Recognition of a sulphohydrolase C-terminal domain by a nanobody

The target was a sequence from an N-sulphoglucosamine sulphohydrolase C-terminal domain-containing protein of a Verrucomicrobiota bacterium: MEESTRAVVTSDGWKLCLRDQDFNELYNLKGDPIEAHNLYYTGTYDAVIARGRDEIHRWQETTDDHLKI

The starting design was a nanobody: EVQLQASGGGFVQPGGSLRLSCAASGSLSSLDFVGWFRQAPGKEREFVSAINLRRNDKSYYADSVKGRFTISRDNSKNTVYLQMNSLRAEDTATYYCAPLKNYPTPGRYDYWGQGTQVTVSS

Predicted starting complex, target first:
Amino acid sequence: MEESTRAVVTSDGWKLCLRDQDFNELYNLKGDPIEAHNLYYTGTYDAVIARGRDEIHRWQETTDDHLKI
Amino acid sequence: EVQLQASGGGFVQPGGSLRLSCAASGSLSSLDFVGWFRQAPGKEREFVSAINLRRNDKSYYADSVKGRFTISRDNSKNTVYLQMNSLRAEDTATYYCAPLKNYPTPGRYDYWGQGTQVTVSS
């Protein structure tokens, strides 16, 4: 696991990977279980991204994780 | 504010090659990532390739184009390129380049521009 990567799988089946100064990823696991189609940068899924970022940031606060993502 | 303009599209036979250009209005050095996208009529816009300008030009590719497309940059011309080889009919689309933004902010993809048409047909 890369030290600069934080990820969440949401209860409705989205996988979000955030990285420090590197390429982010978003996958719809229900329709794309092999993670072939990165949806992070297409512009359509910003609401999903925002929810996933909130989950990751809440976990960072709880664990005193200071990685800027 | 750096704007990006895609060009270099055209008509090509299957198996052929094209090089697309993404020219920046300002310095590429002010950007972190540049990405290429494409959209065929009636389809959702899809990610094609990206280059991380801050991390030794690290490159990323959609599975459908790996091994056929190469992204690169030329700082002296303030331009990012997409070299497309072994072109197929399914590569037919309007191609766009844009700065990639990691934070969901209002208007982060307002700059899709006009794009450049690539048509692969015999």
């Amino acid at each position: 696991m890369e030290e600069s990567t934080r990820a969440v799988v949401t209860s409705d089946g989205w996988k979000l990977c955030l990285r420090d100064q590197d390429f982010n990823e978003l996958y719809n696991l229900k329709g794309d279980p092999i993670e072939a189609h990165n949806l992070y940068y297409t512009g359509t899924y910003d609401a999903v991204i925002a929810r996933g970022r909130d989950e990751i940031h809440r976990w960072q606060e709880t664990t005193d994780d200071h990685l800027k993502i | 504010e750096v704007q990006l303009q895609a060009s270099g599209g055209g008509f090509v036979q299957p198996g052929g090659s094209l090089r697309l250009s993404c020219a920046a209005s300002g310095s590429l050095s002010s950007l972190d990532f540049v990405g290429w996208f494409r959209q065929a009529p009636g389809k959702e816009r899809e990610f094609v390739s990206a280059i991380n300008l801050r991390r030794n030009d690290k490159s990323y590719y959609a599975d459908s184009v790996k091994g056929r497309f190469t992204i690169s940059r030329d700082n002296s011309k303030n331009t990012v390129y997409l070299q497309m080889n072994s072109l197929r009919a399914e590569d037919t689309a309007t191609y766009y380049c844009a700065p990639l933004k990691n934070y969901p902010t209002p208007g982060r993809y307002d700059y899709w521009g006009q794009g450049t048409q690539v048509t692969v047909s015999s």

Every structure and outcome described here was a computational prediction, and none came from an assay. Numbering runs sequentially along each chain, without an antibody scheme.

The binder lay across two target loops and an adjoining helix. Its Phe33, Phe47, Ala50 and Tyr60 gathered around target Phe23, while its Arg55 and Lys58 formed salt bridges with target Asp22. Binder Phe37, Leu100 and Tyr109 rested against target Tyr41, and CDR3 reached the helix at target Asp46, Ile49 and Arg53. Each design was built on, and compared with, the best so far, called the template.

1. Changing phenylalanine 33 to lysine, in CDR1, was predicted to make little difference to binding. Lysine lay against target Asp22 and Phe23 as the ring had, presumably using its hydrocarbon stem. Binder Phe47 moved from target Phe23 to Asn38 and Tyr41, and binder Arg55 lost its salt bridge. The template stood.

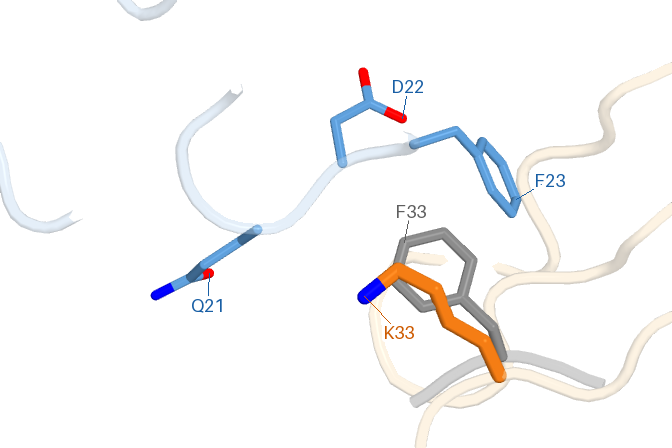
Phenylalanine 33 to lysine near target Gln21, Asp22 and Phe23, with the old side chain gray, the new one orange and target residues blue. The close-ups each come from a single predicted structure, whose polar contacts are dashed; the discussion ignores those that don't recur across predictions.

2. With asparagine 102 changed to aspartate, in CDR3, the modelled interaction was essentially unaffected. Asparagine had hydrogen-bonded to target Asp22, Tyr40, Tyr41 and Arg53; aspartate bonded to Asn24 and Tyr40. One polar network apparently substituted for another, and the change was not kept.

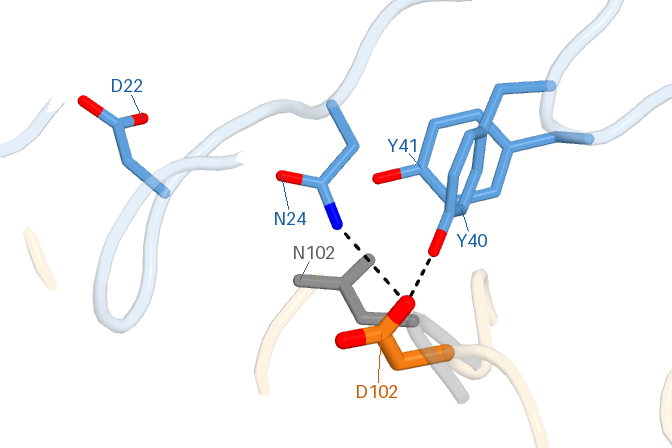
Asparagine 102 to aspartate near target Asp22, Asn24, Tyr40 and Tyr41.

3. Phenylalanine 33 to leucine together with proline 104 to serine gave looser predicted binding than the template. Leucine retained the contacts with target Asp22 and Phe23, but the small, polar serine abandoned proline's seat on target Asp46 and Ile49. That loss was a plausible cause, although the changes were not separated.

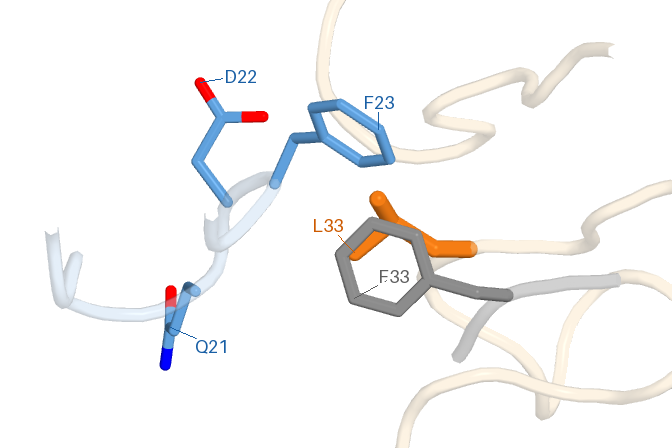
Phenylalanine 33 to leucine near target Gln21, Asp22 and Phe23.

4. The next change, tyrosine 103 to valine in CDR3, left computed binding about level. Tyrosine had leaned on target Arg53, which valine only grazed, so the ring appeared dispensable. The template was retained.

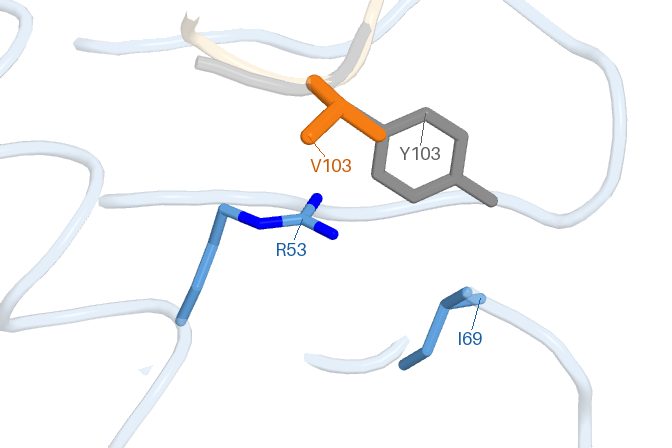
Tyrosine 103 to valine near target Arg53 and Ile69.

5. Phenylalanine 33 to isoleucine amounted to a predicted downgrade. Isoleucine still touched target Asp22 and Phe23, but the pose shifted and binder Asn102 lost hydrogen bonds to target Asp22 and Tyr40. Branching close to the backbone may have suited this site poorly.

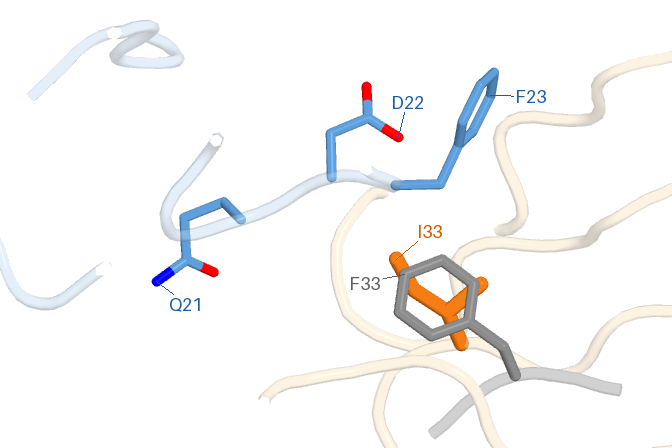
Phenylalanine 33 to isoleucine near target Gln21, Asp22 and Phe23.

6. Given tyrosine 109 to phenylalanine, in CDR3, the binder was expected to bind worse. Tyrosine had rested on target Tyr41 and Gly43; without its hydroxyl, the ring found no lasting contact. Binder Pro104 also left target Ile49, suggesting a disturbance along the loop.

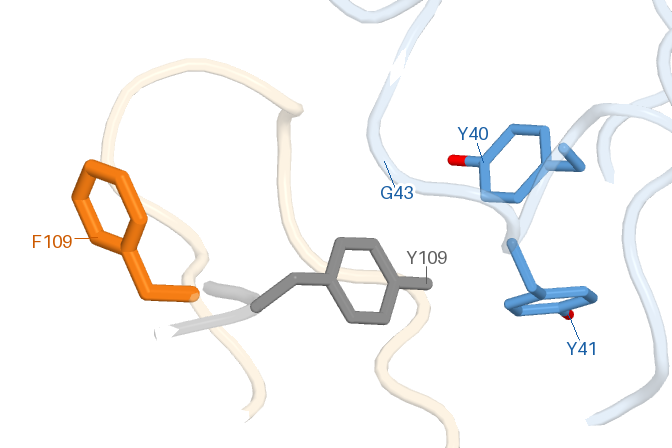
Tyrosine 109 to phenylalanine near target Tyr40, Tyr41 and Gly43.

7. With phenylalanine 33 to lysine and tyrosine 103 to valine combined, the modelled interaction was favoured. Lysine lay on target Phe23 and valine on Arg53. Binder Phe47 moved as in design 1, and binder Arg45 gained a hydrogen bond to the backbone of target Thr42. Neither change had helped alone, so the benefit seemed to need both. This became the template.

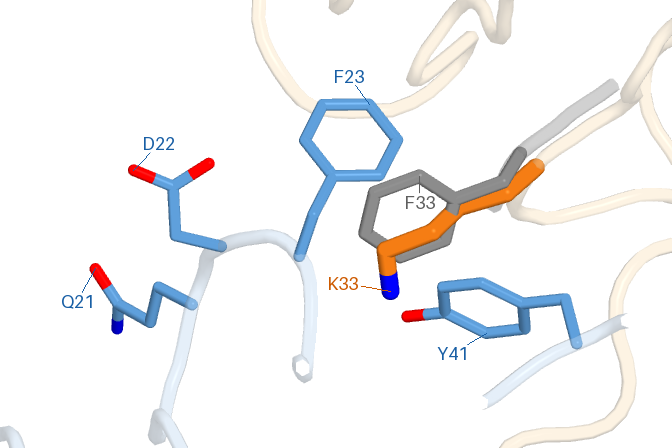
Phenylalanine 33 to lysine near target Gln21, Asp22, Phe23 and Tyr41.

8. Lysine 33 to tyrosine with arginine 55 to leucine, in CDR2, produced weaker predicted binding. Tyrosine kept contact with target Phe23 and bonded to the Asp22 backbone, but leucine could not replace arginine's hydrogen bonds to target Gln21. Binder Phe47 also returned to its earlier position. Either change could have been responsible.

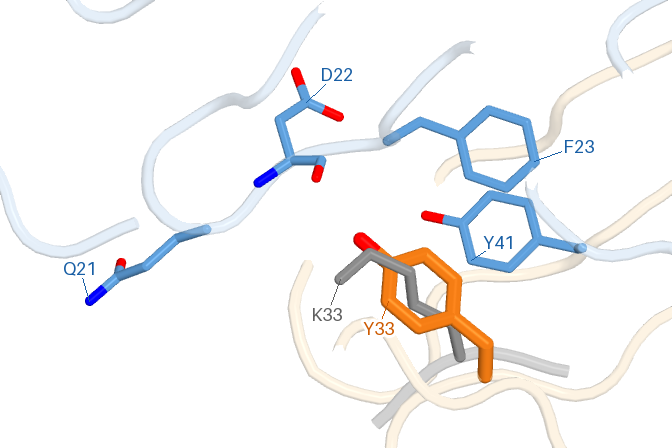
Lysine 33 to tyrosine near target Gln21, Asp22, Phe23 and Tyr41.

9. Asparagine 102 to aspartate, tried on the current template, helped computed binding. Aspartate kept the backbone hydrogen bond to target Tyr40 and added a bond to Tyr41, whose hydroxyl is a natural partner for a carboxylate. Binder Lys33 gained a bond to the target Asp22 backbone. Neutral in design 2, the change evidently depended on its surroundings, and it was carried forward.

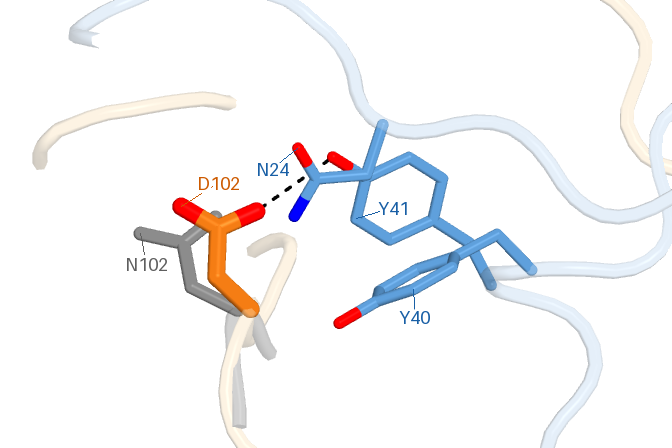
Asparagine 102 to aspartate near target Asn24, Tyr40 and Tyr41.

10. Tyrosine 109 to arginine represented a predicted upgrade. In this template tyrosine only brushed target Tyr41, Thr42 and Gly43, and arginine held no persistent contact. Binder Thr105 and Pro106, however, engaged the target helix around Asp46. Since phenylalanine had also lost contact yet fared worse, the gain was probably indirect, perhaps reflecting a polar side chain's tolerance of solvent. This became the template.

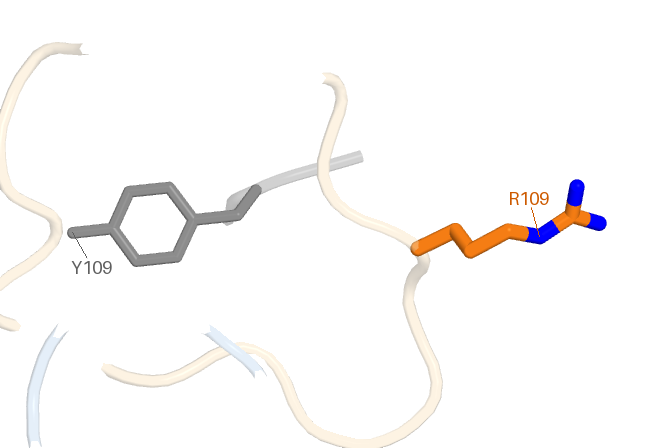
Tyrosine 109 to arginine, with the old binder laid onto the new pose and no target residue near enough to draw.

11. When lysine 33 was returned to phenylalanine and aspartate 102 to asparagine, the binder was expected to bind far worse. Phenylalanine touched target Asp22 and Phe23 but lacked lysine's hydrogen bond. Asparagine held none of aspartate's bonds to target Asn24, Tyr40, Tyr41 and Arg53. The interface had apparently come to rely on one or both charged residues.

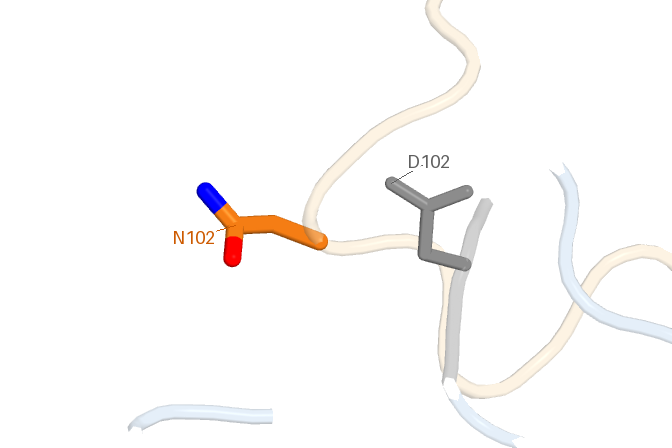
Aspartate 102 to asparagine, with the old binder laid onto the new pose and no target residue near enough to draw.

12. Under alanine 50 to valine and lysine 58 to arginine, both in CDR2, the modelled interaction was strongly disfavoured. Alanine had touched target Phe23 and lysine had paired with Asp22. No reliable pose emerged, so crowding by the larger side chains remained a conjecture.

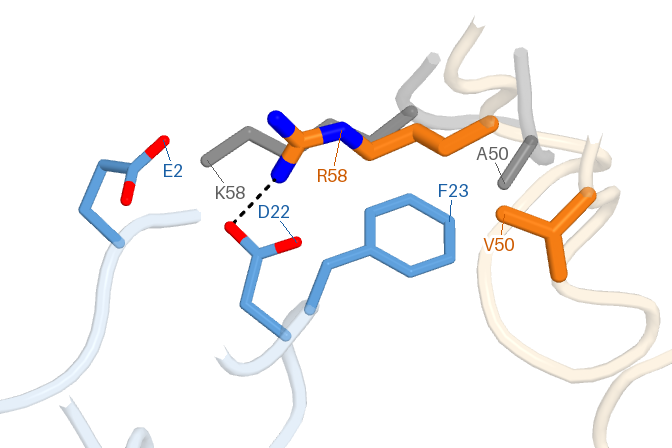
Lysine 58 to arginine and alanine 50 to valine near target Glu2, Asp22 and Phe23.

13. Lysine 33 to arginine with aspartate 110 to isoleucine, in CDR3, loosened predicted binding. Arginine preserved lysine's contacts and added a hydrogen bond to target Tyr41, while isoleucine removed a like-charge approach to target Asp46. Both looked helpful locally, but binder Thr105 and Pro106 lost their hold on Asp46, and binder Arg45 its bond to target Thr42, which may have cost more.

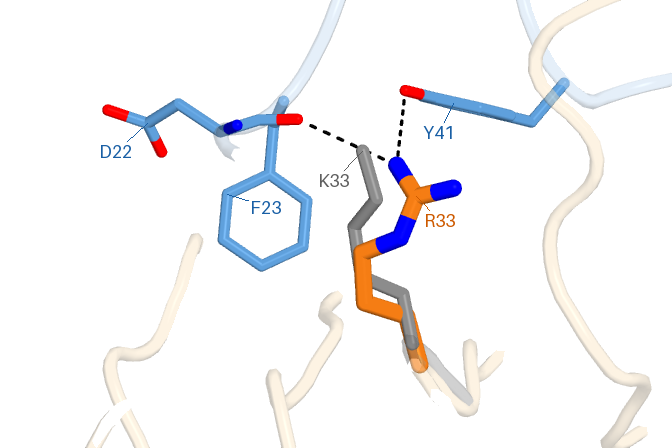
Lysine 33 to arginine near target Asp22, Phe23 and Tyr41.

14. The next pair, alanine 50 to leucine and leucine 100 to valine, hurt computed binding severely. Leucine 50 reached beyond target Phe23 to Tyr41, whereas the shorter valine 100 kept Tyr41 but lost Phe23. Binder Phe47 left target Asn38 and Tyr41. Redistributing bulk around the two target rings seemed to spoil the fit.

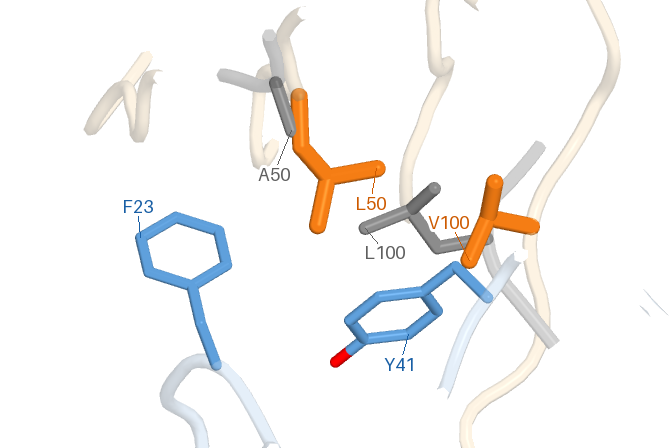
Alanine 50 to leucine and leucine 100 to valine near target Phe23 and Tyr41.

15. Lysine 58 to asparagine was a roughly neutral change in the prediction. A hydrogen bond replaced the salt bridge to target Asp22, suggesting that a polar partner sufficed there. The template kept its lysine.

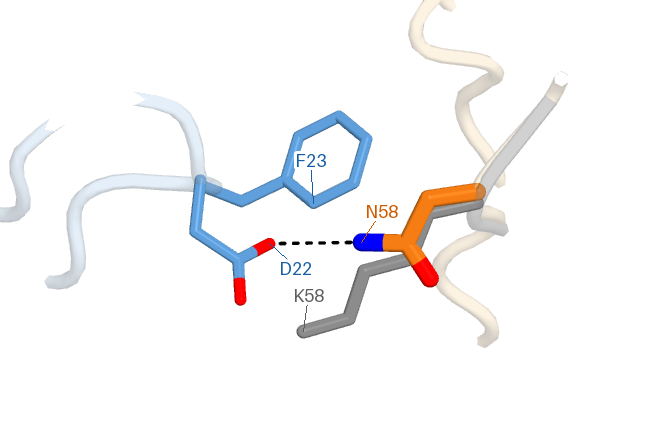
Lysine 58 to asparagine near target Asp22 and Phe23.

16. Given proline 104 to aspartate, the binder was expected to bind much worse. Proline had nestled against target Asp46, Ile49, Ala50 and Arg53. Aspartate instead formed a salt bridge with Arg53 and a hydrogen bond to target Tyr40. These apparently could not repay the loss of proline's nonpolar surface and rigidity, a reading consistent with design 3.

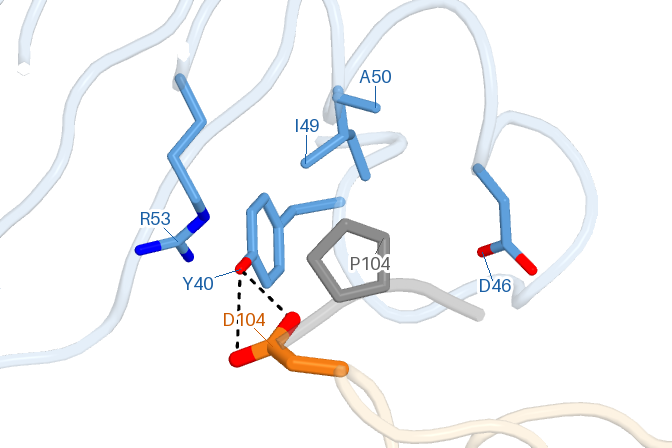
Proline 104 to aspartate near target Tyr40, Asp46, Ile49, Ala50 and Arg53.

17. With lysine 101 to tyrosine and aspartate 102 to serine, the modelled interaction was heavily disfavoured. The changes removed a salt bridge to target Asp46 and the carboxylate that bonded to target Asn24 and Tyr41. Without a dependable pose, neither loss could be singled out.

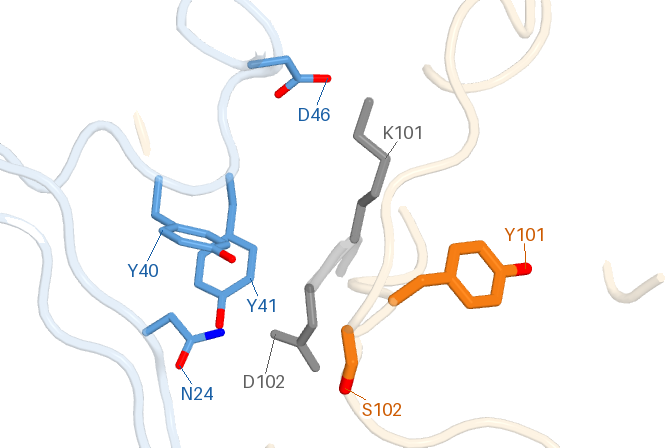
Aspartate 102 to serine and lysine 101 to tyrosine, laid onto the template's pose near target Asn24, Tyr40, Tyr41 and Asp46.

18. Lysine 33 to histidine with leucine 100 to tyrosine produced far weaker predicted binding. Both original residues had touched target Phe23, and leucine had also met Tyr41. Two rigid rings may have overfilled that space, but the pose was too uncertain to tell.

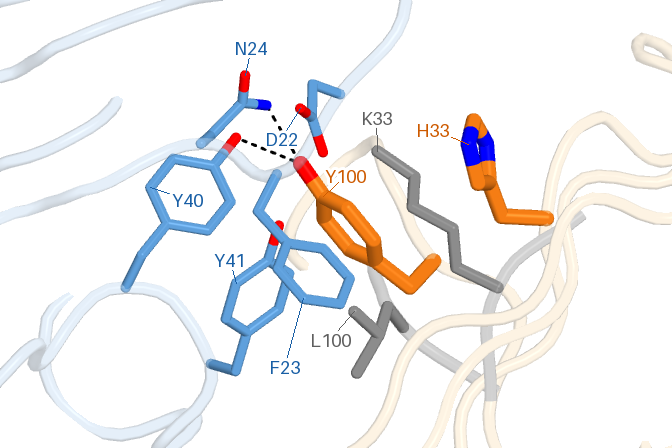
Leucine 100 to tyrosine and lysine 33 to histidine near target Asp22, Phe23, Asn24, Tyr40 and Tyr41.

Design 10 was the best overall, carrying Lys33, Asp102, Val103 and Arg109. Its modelled interface was confident, and it was predicted to bind far better than the starting design: EVQLQASGGGFVQPGGSLRLSCAASGSLSSLDKVGWFRQAPGKEREFVSAINLRRNDKSYYADSVKGRFTISRDNSKNTVYLQMNSLRAEDTATYYCAPLKDVPTPGRRDYWGQGTQVTVSS

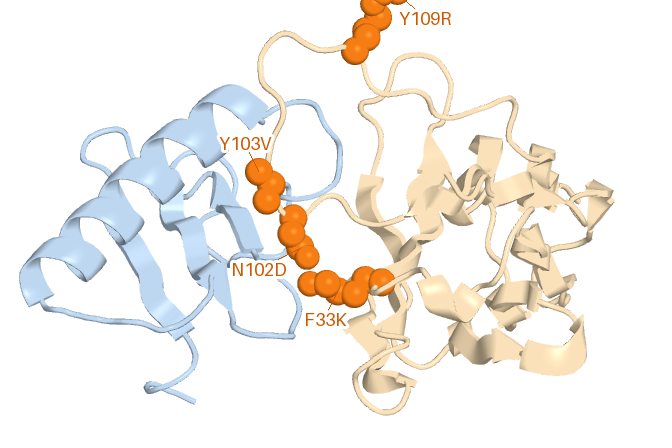
The final complex, with the target pale blue, the binder pale orange and side chains differing from the start as orange spheres.

The predictions favoured a close nonpolar fit around target Phe23 and Tyr41, supplied by binder Phe37, Phe47, Tyr60, a small Ala50 and Leu100. Beside these, they favoured a flexible Lys33, paired with Val103, and then Asp102 to bond with target Asn24 and Tyr41. Target Gln21 and Asp22 were met by polar residues at binder positions 55 and 58, and the charge at 58 was optional. On the target helix, the preferred arrangement was binder Pro104 and Pro106 lying against the surface, Lys101 pairing with target Asp46, and Arg109 free of the interface.

The predictions argued against aspartate at binder position 104, isoleucine at 33 and phenylalanine at 109. Enlarging Ala50 or replacing Leu100 or Lys101 also looked risky, although each was tried only alongside another change. An added salt bridge or a relieved repulsion did not ensure better predicted binding when neighbouring contacts gave way.